# Side-chain changes in a nanobody against FliW

The target is the flagellar assembly factor FliW from Bacillales.

Target sequence: MNLQTKFHGEVEINEERVIHFNTGIPGFIDEKKFCILPIEETPLFVLQSVKSAETAFILTEPFSFFTDYEFDLPEEVTETLSISSDKDVAVFAILTVQEPFEKTTANLQAPVVINQKEKQGKQVILNGTSYTTKHPLITKEGK

Starting nanobody, numbered sequentially along the chain: QVQLQESGGGLVQAGGSLRLSCAASGNISSDPYMGWYRQAPGKEREFVAAIVLGVATFYADSVKGRFTISRDNAKNTVYLQMNSLKPEDTAVYYCASGNGKYWGQGTQVTVSS

Predicted starting complex, target first:
């Protein structure tokens, strides 16, 4: 299928790459279908709406930047996403990109969780943790 | 369609500087990725630098601290400022956009000892 994107122009994708967000994303509840497009030579990805070219989120894999990041998925999320094995689960954090890029923050409180096998995703709000929506992505101590 | 045109290559002494330019034409106003690659004779093309989302810069380890990528959005032009040039920087330098979909013709950079 041909997809109009915010950052990659027009791209051709296989329909099997479409990820279903059956409840949308908070603030975008009518956006039910997304795909993930890598930005080459970087640790960044774009969660691109299939419906709306202007609806896109910048993602990273948070474990590469926050080595202590961990959480338990609520049982209702595991059921909603039909997760049967943690090998099928991909986790992303939405970034708020800043200028300069060193000020960019990651939303660790609400990761985007994807079942890669069943092609289902959800932005999951983590309660009862100390994670926030604005964790600095790059620290000077991280070298 | 996007067309990319590099300029600014040439011959320079080791330790010298050059500034490469890549002028883009076509529908790229929202393209998040502009980058530079290089290919020396008999070698594979390798990543040099990229500017993404208009603000995020990424560099190959071999050029960090010596090369600076920047973008002029008004001119749809990306620059590569190359300082402290070394003979191993000798290569054809290619501009790329569209996340590797569009490529320029290349510009030769030759660094003499």
């Amino acid at each position: 299928m041909n997809l109009q994107t915010k950052f990659h122009g027009e791209v051709e994708i296989n329909e099997e790459r479409v990820i279903h967000f059956n409840t949308g994303i908070p603030g975008f509840i009518d956006e039910k279908k997304f795909c993930i497009l890598p930005i080459e030579e970087t640790p960044l990805f774009v969660l691109q709406s299939v419906k709306s070219a202007e609806t896109a989120f910048i993602l990273t894999e948070p474990f590469s930047f926050f080595t202590d990041y961990e959480f338990d998925l609520p049982e209702e999320v595991t059921e909603t996403l039909s997760i049967s094995s943690d090998k099928d689960v991909a986790v992303f954090a939405i970034l708020t990109v800043q200028e300069p890029f060193e000020k960019t923050t990651a939303n660790l409180q609400a990761p985007v969780v994807i079942n890669q096998k069943e092609k289902q995703g959800k932005q999951v709000i983590l309660n009862g943790t100390s994670y926030t929506t604005k964790h600095p992505l790059i620290t000077k101590e991280g070298k | 369609q996007v067309q990319l045109q590099e300029s600014g290559g040439g011959l320079v002494q080791a330790g010298g500087s050059l500034r490469l330019s890549c002028a883009a034409s076509g529908n790229i106003s929202s393209d998040p990725y502009m980058g530079w690659y290089r290919q020396a004779p008999g070698k594979e093309r390798e990543f040099v630098a990229a500017i993404v989302l208009g603000v995020a810069t990424f560099y190959a380890d071999s050029v960090k601290g010596r090369f600076t990528i920047s973008r002029d959005n008004a001119k749809n032009t990306v620059y590569l400022q190359m300082n402290s040039l070394k003979p191993e920087d000798t290569a054809v330098y290619y501009c790329a956009s569209g996340n590797g979909k569009y490529w320029g013709q290349g510009t030769q950079v030759t660094v003499s000892s």

All structures and binding effects described here are computed from modelled interfaces, not measured.

## Step 1: S30N and V52I

Upon S30N and V52I, the complex is predicted to form less readily. In the starting binder, Ser30 of CDR1 makes no lasting contact, while Val52 of CDR2 rests against target Ile39. The variant cannot be placed reliably on the target. The larger isoleucine may crowd its site, but its effect cannot be separated from that of Asn30. The starting design remains the baseline.

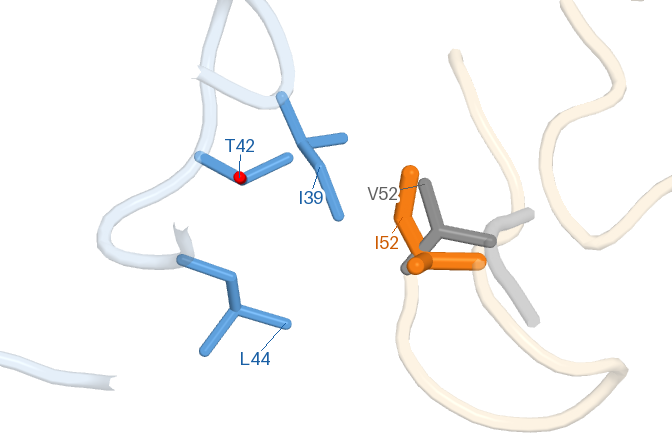
V52I, with the old side chain in gray, the new one in orange, and target Ile39, Thr42 and Leu44 in blue. Here and below, any dashes link polar atoms that lie close in one sampled model; a bond that most other predictions lack is treated as absent in the text.

## Step 2: G100Y and K101H

In the variant with G100Y and K101H, the binder's predicted hold is weaker. In the baseline's CDR3, Gly100 has no steady partner, and Lys101 hydrogen-bonds to the backbone of target Glu10. No dependable binding mode emerges for the variant. Histidine may be too short to keep that bond, or tyrosine may fit the loop poorly. Neither change is kept.

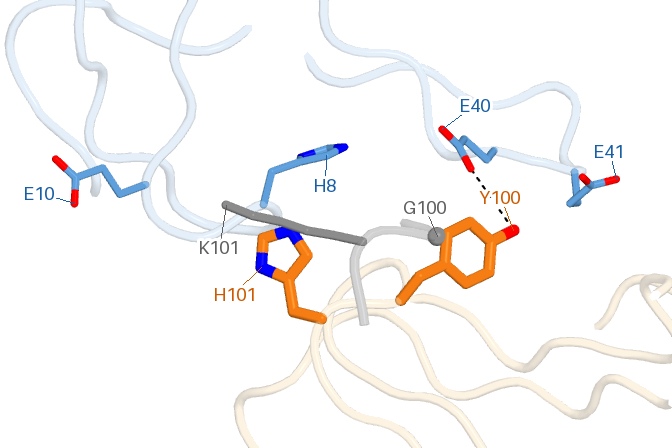
K101H and G100Y, with target His8, Glu10, Glu40 and Glu41.

## Step 3: A56M and N99S

The predicted outcome of A56M and N99S is a loss of binding. Binder Ala56 lies against target Phe101. Binder Asn99 contacts target His8 and Glu40 and hydrogen-bonds to the backbone of Pro38 and Glu40. The variant's position is uncertain, but serine plausibly lacks the amide's reach, and methionine needs more room than alanine. The baseline stands.

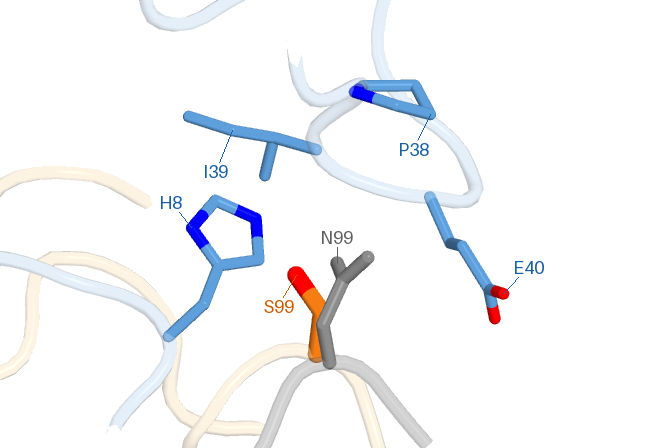
N99S, with target His8, Pro38, Ile39 and Glu40.

## Step 4: P32M and N99T

Predicted affinity improves after P32M and N99T. Binder Pro32 contacts target Phe7, whereas Met32 reaches both Phe7 and Ile39, nonpolar partners that suit its flexible side chain. Binder Thr99 gives up the asparagine's hydrogen bonds and only grazes target Glu40. Added packing may outweigh the lost polar contacts, although neither change is tested alone. Both enter the baseline.

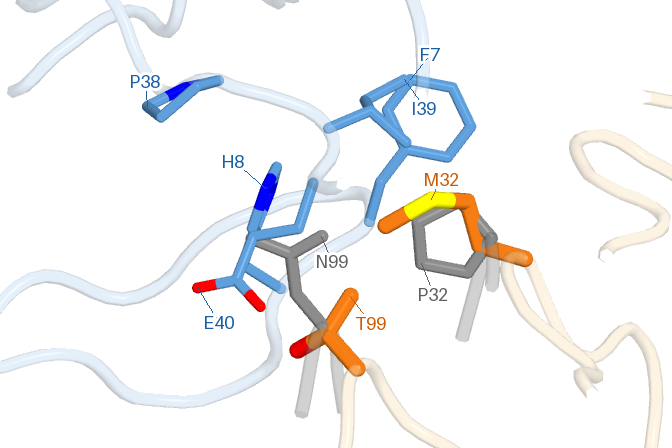
N99T and P32M, with target Phe7, His8, Pro38, Ile39 and Glu40.

## Step 5: Y33R and V52Q

With Y33R and V52Q, computed binding comes out far weaker than for the baseline. There, binder Tyr33 brushes target Ile39, Glu40 and Glu41, and binder Val52 lightly meets target Ile39, Thr42 and Leu44. The variant has no well-defined placement. Arginine could in principle pair with the glutamates, but long polar side chains may sit badly beside the nonpolar Ile39 and Leu44. Both changes are dropped.

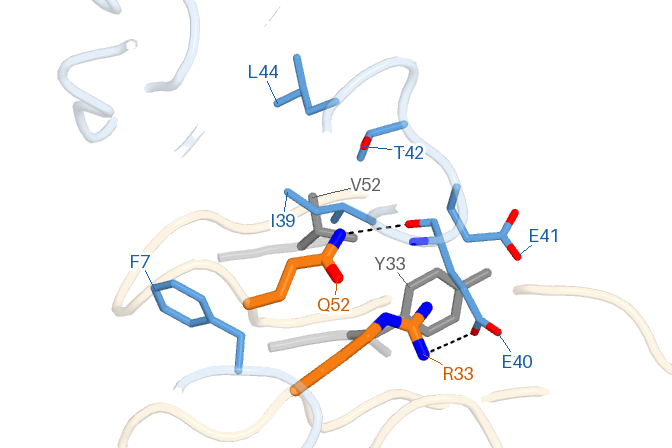
Y33R and V52Q, with target Phe7, Ile39, Glu40, Glu41, Thr42 and Leu44.

## Step 6: Y33M and F58W

Against FliW, Y33M and F58W make for a worse predicted binder. In place of tyrosine's light contacts, binder Met33 presses against target Ile39, and its backbone hydrogen-bonds to that of target Phe7. Binder Phe58 covers target Thr42, Pro43, Leu44 and Phe101, and Trp58 keeps all but Phe101. These mixed gains and losses do not clearly explain the result. The baseline is unchanged.

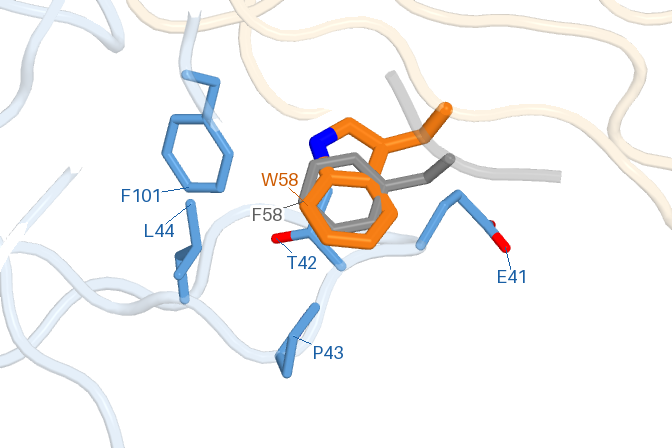
F58W, with target Glu41, Thr42, Pro43, Leu44 and Phe101.

## Step 7: F58M and K101S

Upon F58M and K101S, the complex is expected to form far less readily. The binder loses the ring lying across target Thr42, Pro43, Leu44 and Phe101, along with a lysine that only skims target Glu10 in this baseline. The new contacts cannot be established. Flexible methionine may be a poor substitute for a flat, rigid ring, though the serine could also contribute. Neither is retained.

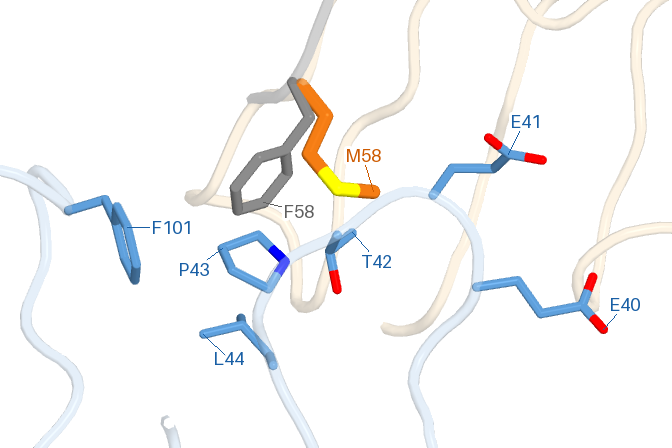
F58M, with the variant superimposed on the earlier design's pose, beside target Glu40, Glu41, Thr42, Pro43, Leu44 and Phe101.

## Step 8: Y33F and F58D

In the variant with Y33F and F58D, the modelled hold on the target is far weaker. Binder position 33, only lightly engaged, loses a hydroxyl, while position 58 trades its ring for a carboxylate. No trustworthy arrangement is found. A likely cost is placing a charge against target Pro43, Leu44 and Phe101, near the already acidic Glu41. The baseline stays.

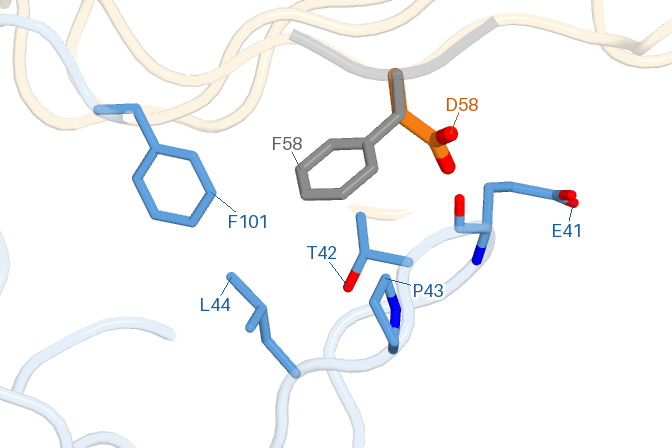
F58D, with the variant superimposed on the earlier design's pose, beside target Glu41, Thr42, Pro43, Leu44 and Phe101.

## Step 9: L53A and F58L

The outcome of L53A and F58L is a large loss of predicted binding. Binder Leu53 nestles among target Phe7, Ile58 and Val97, a hydrophobic group that alanine is probably too short to reach. Binder Leu58 offers less surface than phenylalanine to the patch around target Pro43. With the variant's orientation unresolved, reduced packing at either site remains an inference. Both changes are set aside.

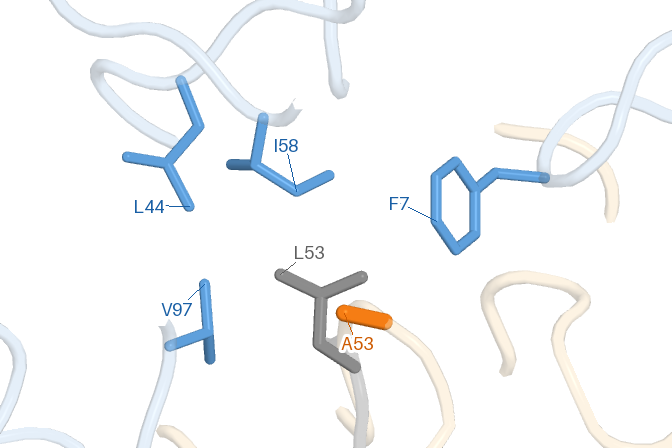
L53A, with target Phe7, Leu44, Ile58 and Val97.

## Step 10: A56L and F58M

Computed affinity falls sharply after A56L and F58M. Binder Ala56 and Phe58 both contact target Phe101, so the changes add bulk and remove a ring around the same partner. The variant finds no convincing fit. Its resemblance to step 7 casts suspicion on Met58, although another change accompanies it each time. The baseline is retained.

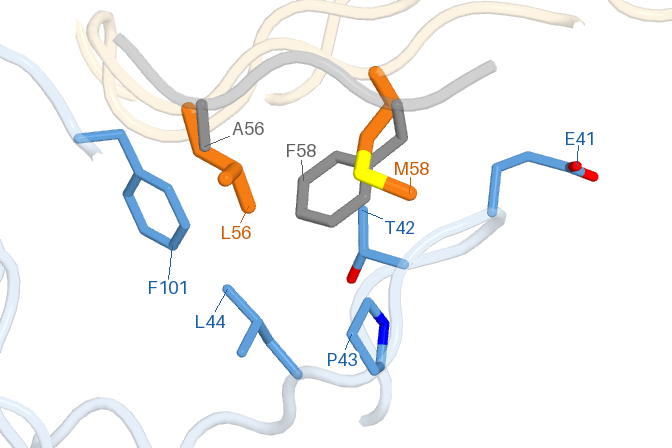
F58M and A56L, with target Glu41, Thr42, Pro43, Leu44 and Phe101.

## Step 11: G98N and T99N

With G98N and T99N, predicted binding comes out stronger than for the baseline. Replacing the weakly engaged threonine, binder Asn99 recovers its contacts with target His8 and Glu40 and its hydrogen bonds to the backbone of Pro38 and Glu40. Binder Asn98 grazes target His8 and Gly9, where glycine had no steady contact, while binder Leu53 loses target Val97.

The restored bonds plausibly help, but Asn98 may contribute too. Both changes carry forward.

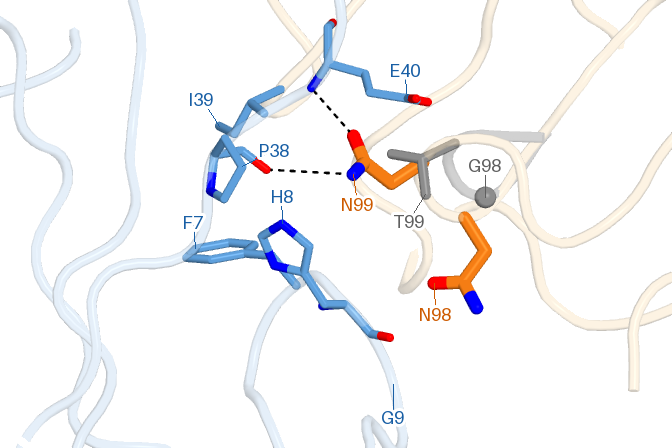
T99N and G98N, with target Phe7, His8, Gly9, Pro38, Ile39 and Glu40.

## Step 12: A56M and N99A

A56M and N99A are predicted to make a far worse binder. Binder Ala99 has no side-chain group that can bond to the backbone of target Pro38 and Glu40, and binder Met56 adds bulk where alanine meets target Phe101. The variant's contacts are uncertain. The result echoes step 3 and is consistent with a useful amide at 99, limited room at 56, or both. Neither change is adopted.

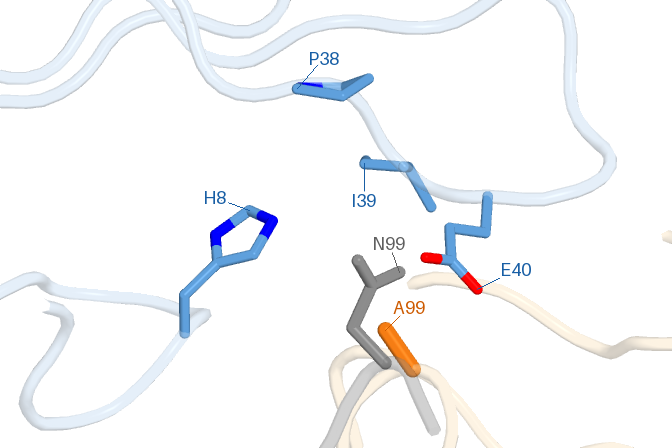
N99A, with target His8, Pro38, Ile39 and Glu40.

## Step 13: M32H and G100R

Upon M32H and G100R, the complex is predicted to form more readily. Binder His32 keeps methionine's contact with target Phe7, which binder Asp31 now also meets. Unlike the unengaged glycine, binder Arg100 lies along target Glu40 and forms salt bridges with Glu40 and Glu41. Charge complementarity is a reasonable explanation, though the histidine's share is unknown. The pair joins the baseline.

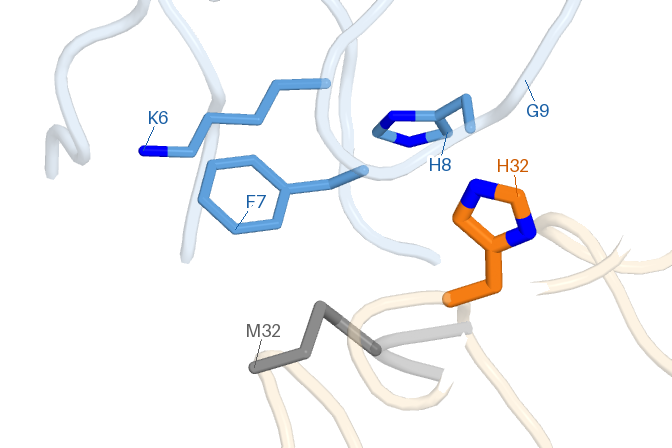
M32H, with target Lys6, Phe7, His8 and Gly9.

## Step 14: F58L and K101A

In the variant with F58L and K101A, the expected hold on FliW is far weaker. The binder gives up both the ring over target Thr42, Pro43, Leu44 and Phe101 and the lysine that bonds to the backbone of target Glu10. No reliable complex emerges. As in step 9, leucine may not replace an aromatic face, but the lost hydrogen bond could also matter. The baseline holds.

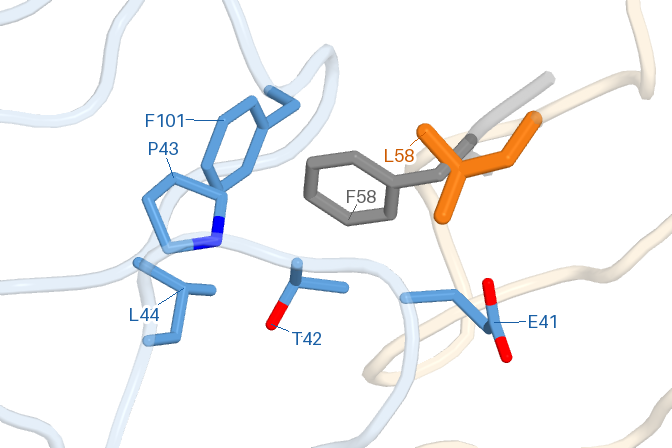
F58L, with target Glu41, Thr42, Pro43, Leu44 and Phe101.

## Step 15: H32M and F58Y

The computed outcome of H32M and F58Y is a gain in binding. Binder Met32 contacts target Phe7, as histidine does. Binder Tyr58 keeps a ring against target Thr42 and Pro43 but no longer engages Leu44 or Phe101, while binder Val55 picks up Phe101. The contacts do not readily explain the gain, though they suggest that position 58 need not reach Phe101 itself. Both changes pass into the baseline.

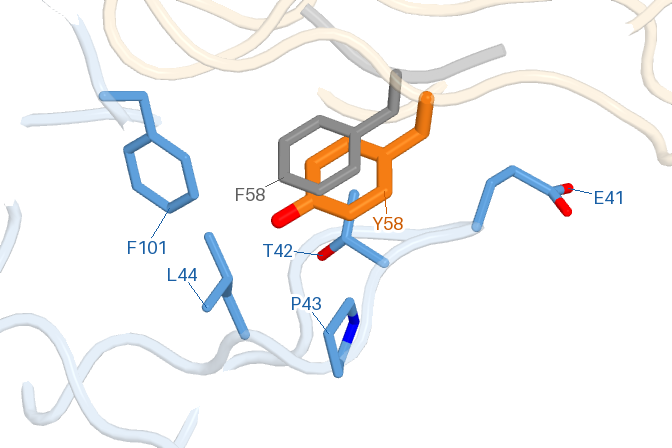
F58Y, with target Glu41, Thr42, Pro43, Leu44 and Phe101.

## Step 16: M32F and A56M

Predicted affinity is greatly reduced after M32F and A56M. Binder Phe32 extends beyond target Phe7 to His8 and Ile39, and binder Met56 keeps alanine's contact with target Phe101. Elsewhere, binder Asp31 loses target Phe7, binder Leu53 exchanges target Ile39 for Val97, and binder Asn99 gains Ile39. These shifts do not account for so large a loss, although the extra bulk may strain the fit. Neither change is kept.

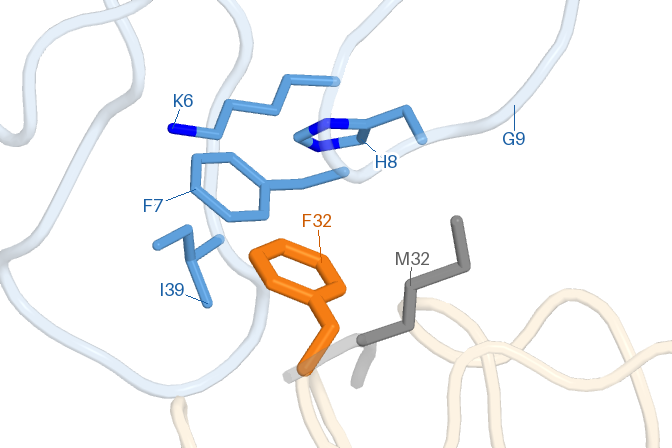
M32F, with target Lys6, Phe7, His8, Gly9 and Ile39.

## The resulting design

The best design is the baseline from step 15: QVQLQESGGGLVQAGGSLRLSCAASGNISSDMYMGWYRQAPGKEREFVAAIVLGVATYYADSVKGRFTISRDNAKNTVYLQMNSLKPEDTAVYYCASNNRKYWGQGTQVTVSS

It differs from the start by P32M, F58Y, G98N and G100R. It is predicted to bind far better, and its interface is modelled with confidence.

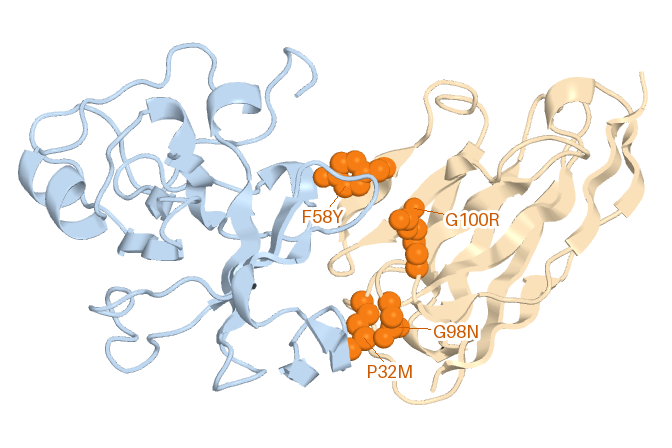
The whole final complex, with the target in pale blue, the binder in pale orange and the side chains that differ from the start as orange spheres.

## What FliW wants from a binder

The predictions favor nonpolar packing from CDR1 and CDR2. Binder Met32 meets target Phe7, binder Val52 and Leu53 cover target Phe7, Ile39, Thr42 and Ile58 between them, and binder Val55 and Ala56 meet target Phe101. Binder position 58 is best served by tyrosine or phenylalanine over target Thr42 and Pro43.

From CDR3 they favor polar contacts: Asn99 bonding to the backbone of target Pro38 and Glu40, Arg100 pairing with target Glu40 and Glu41, and Lys101 reaching the backbone of target Glu10. The binder's framework residues Tyr37 and Phe47 also engage Glu41.

The predictions disfavor binders with a nonaromatic residue or tryptophan at 58, a larger residue at 52 or 56, alanine at 53, or serine or alanine at 99. Variants replacing Tyr33 or Lys101 also fare worse. Because every step pairs two changes, these preferences are inferences, best supported where they recur, as with the ring at 58 and the small side chain at 56.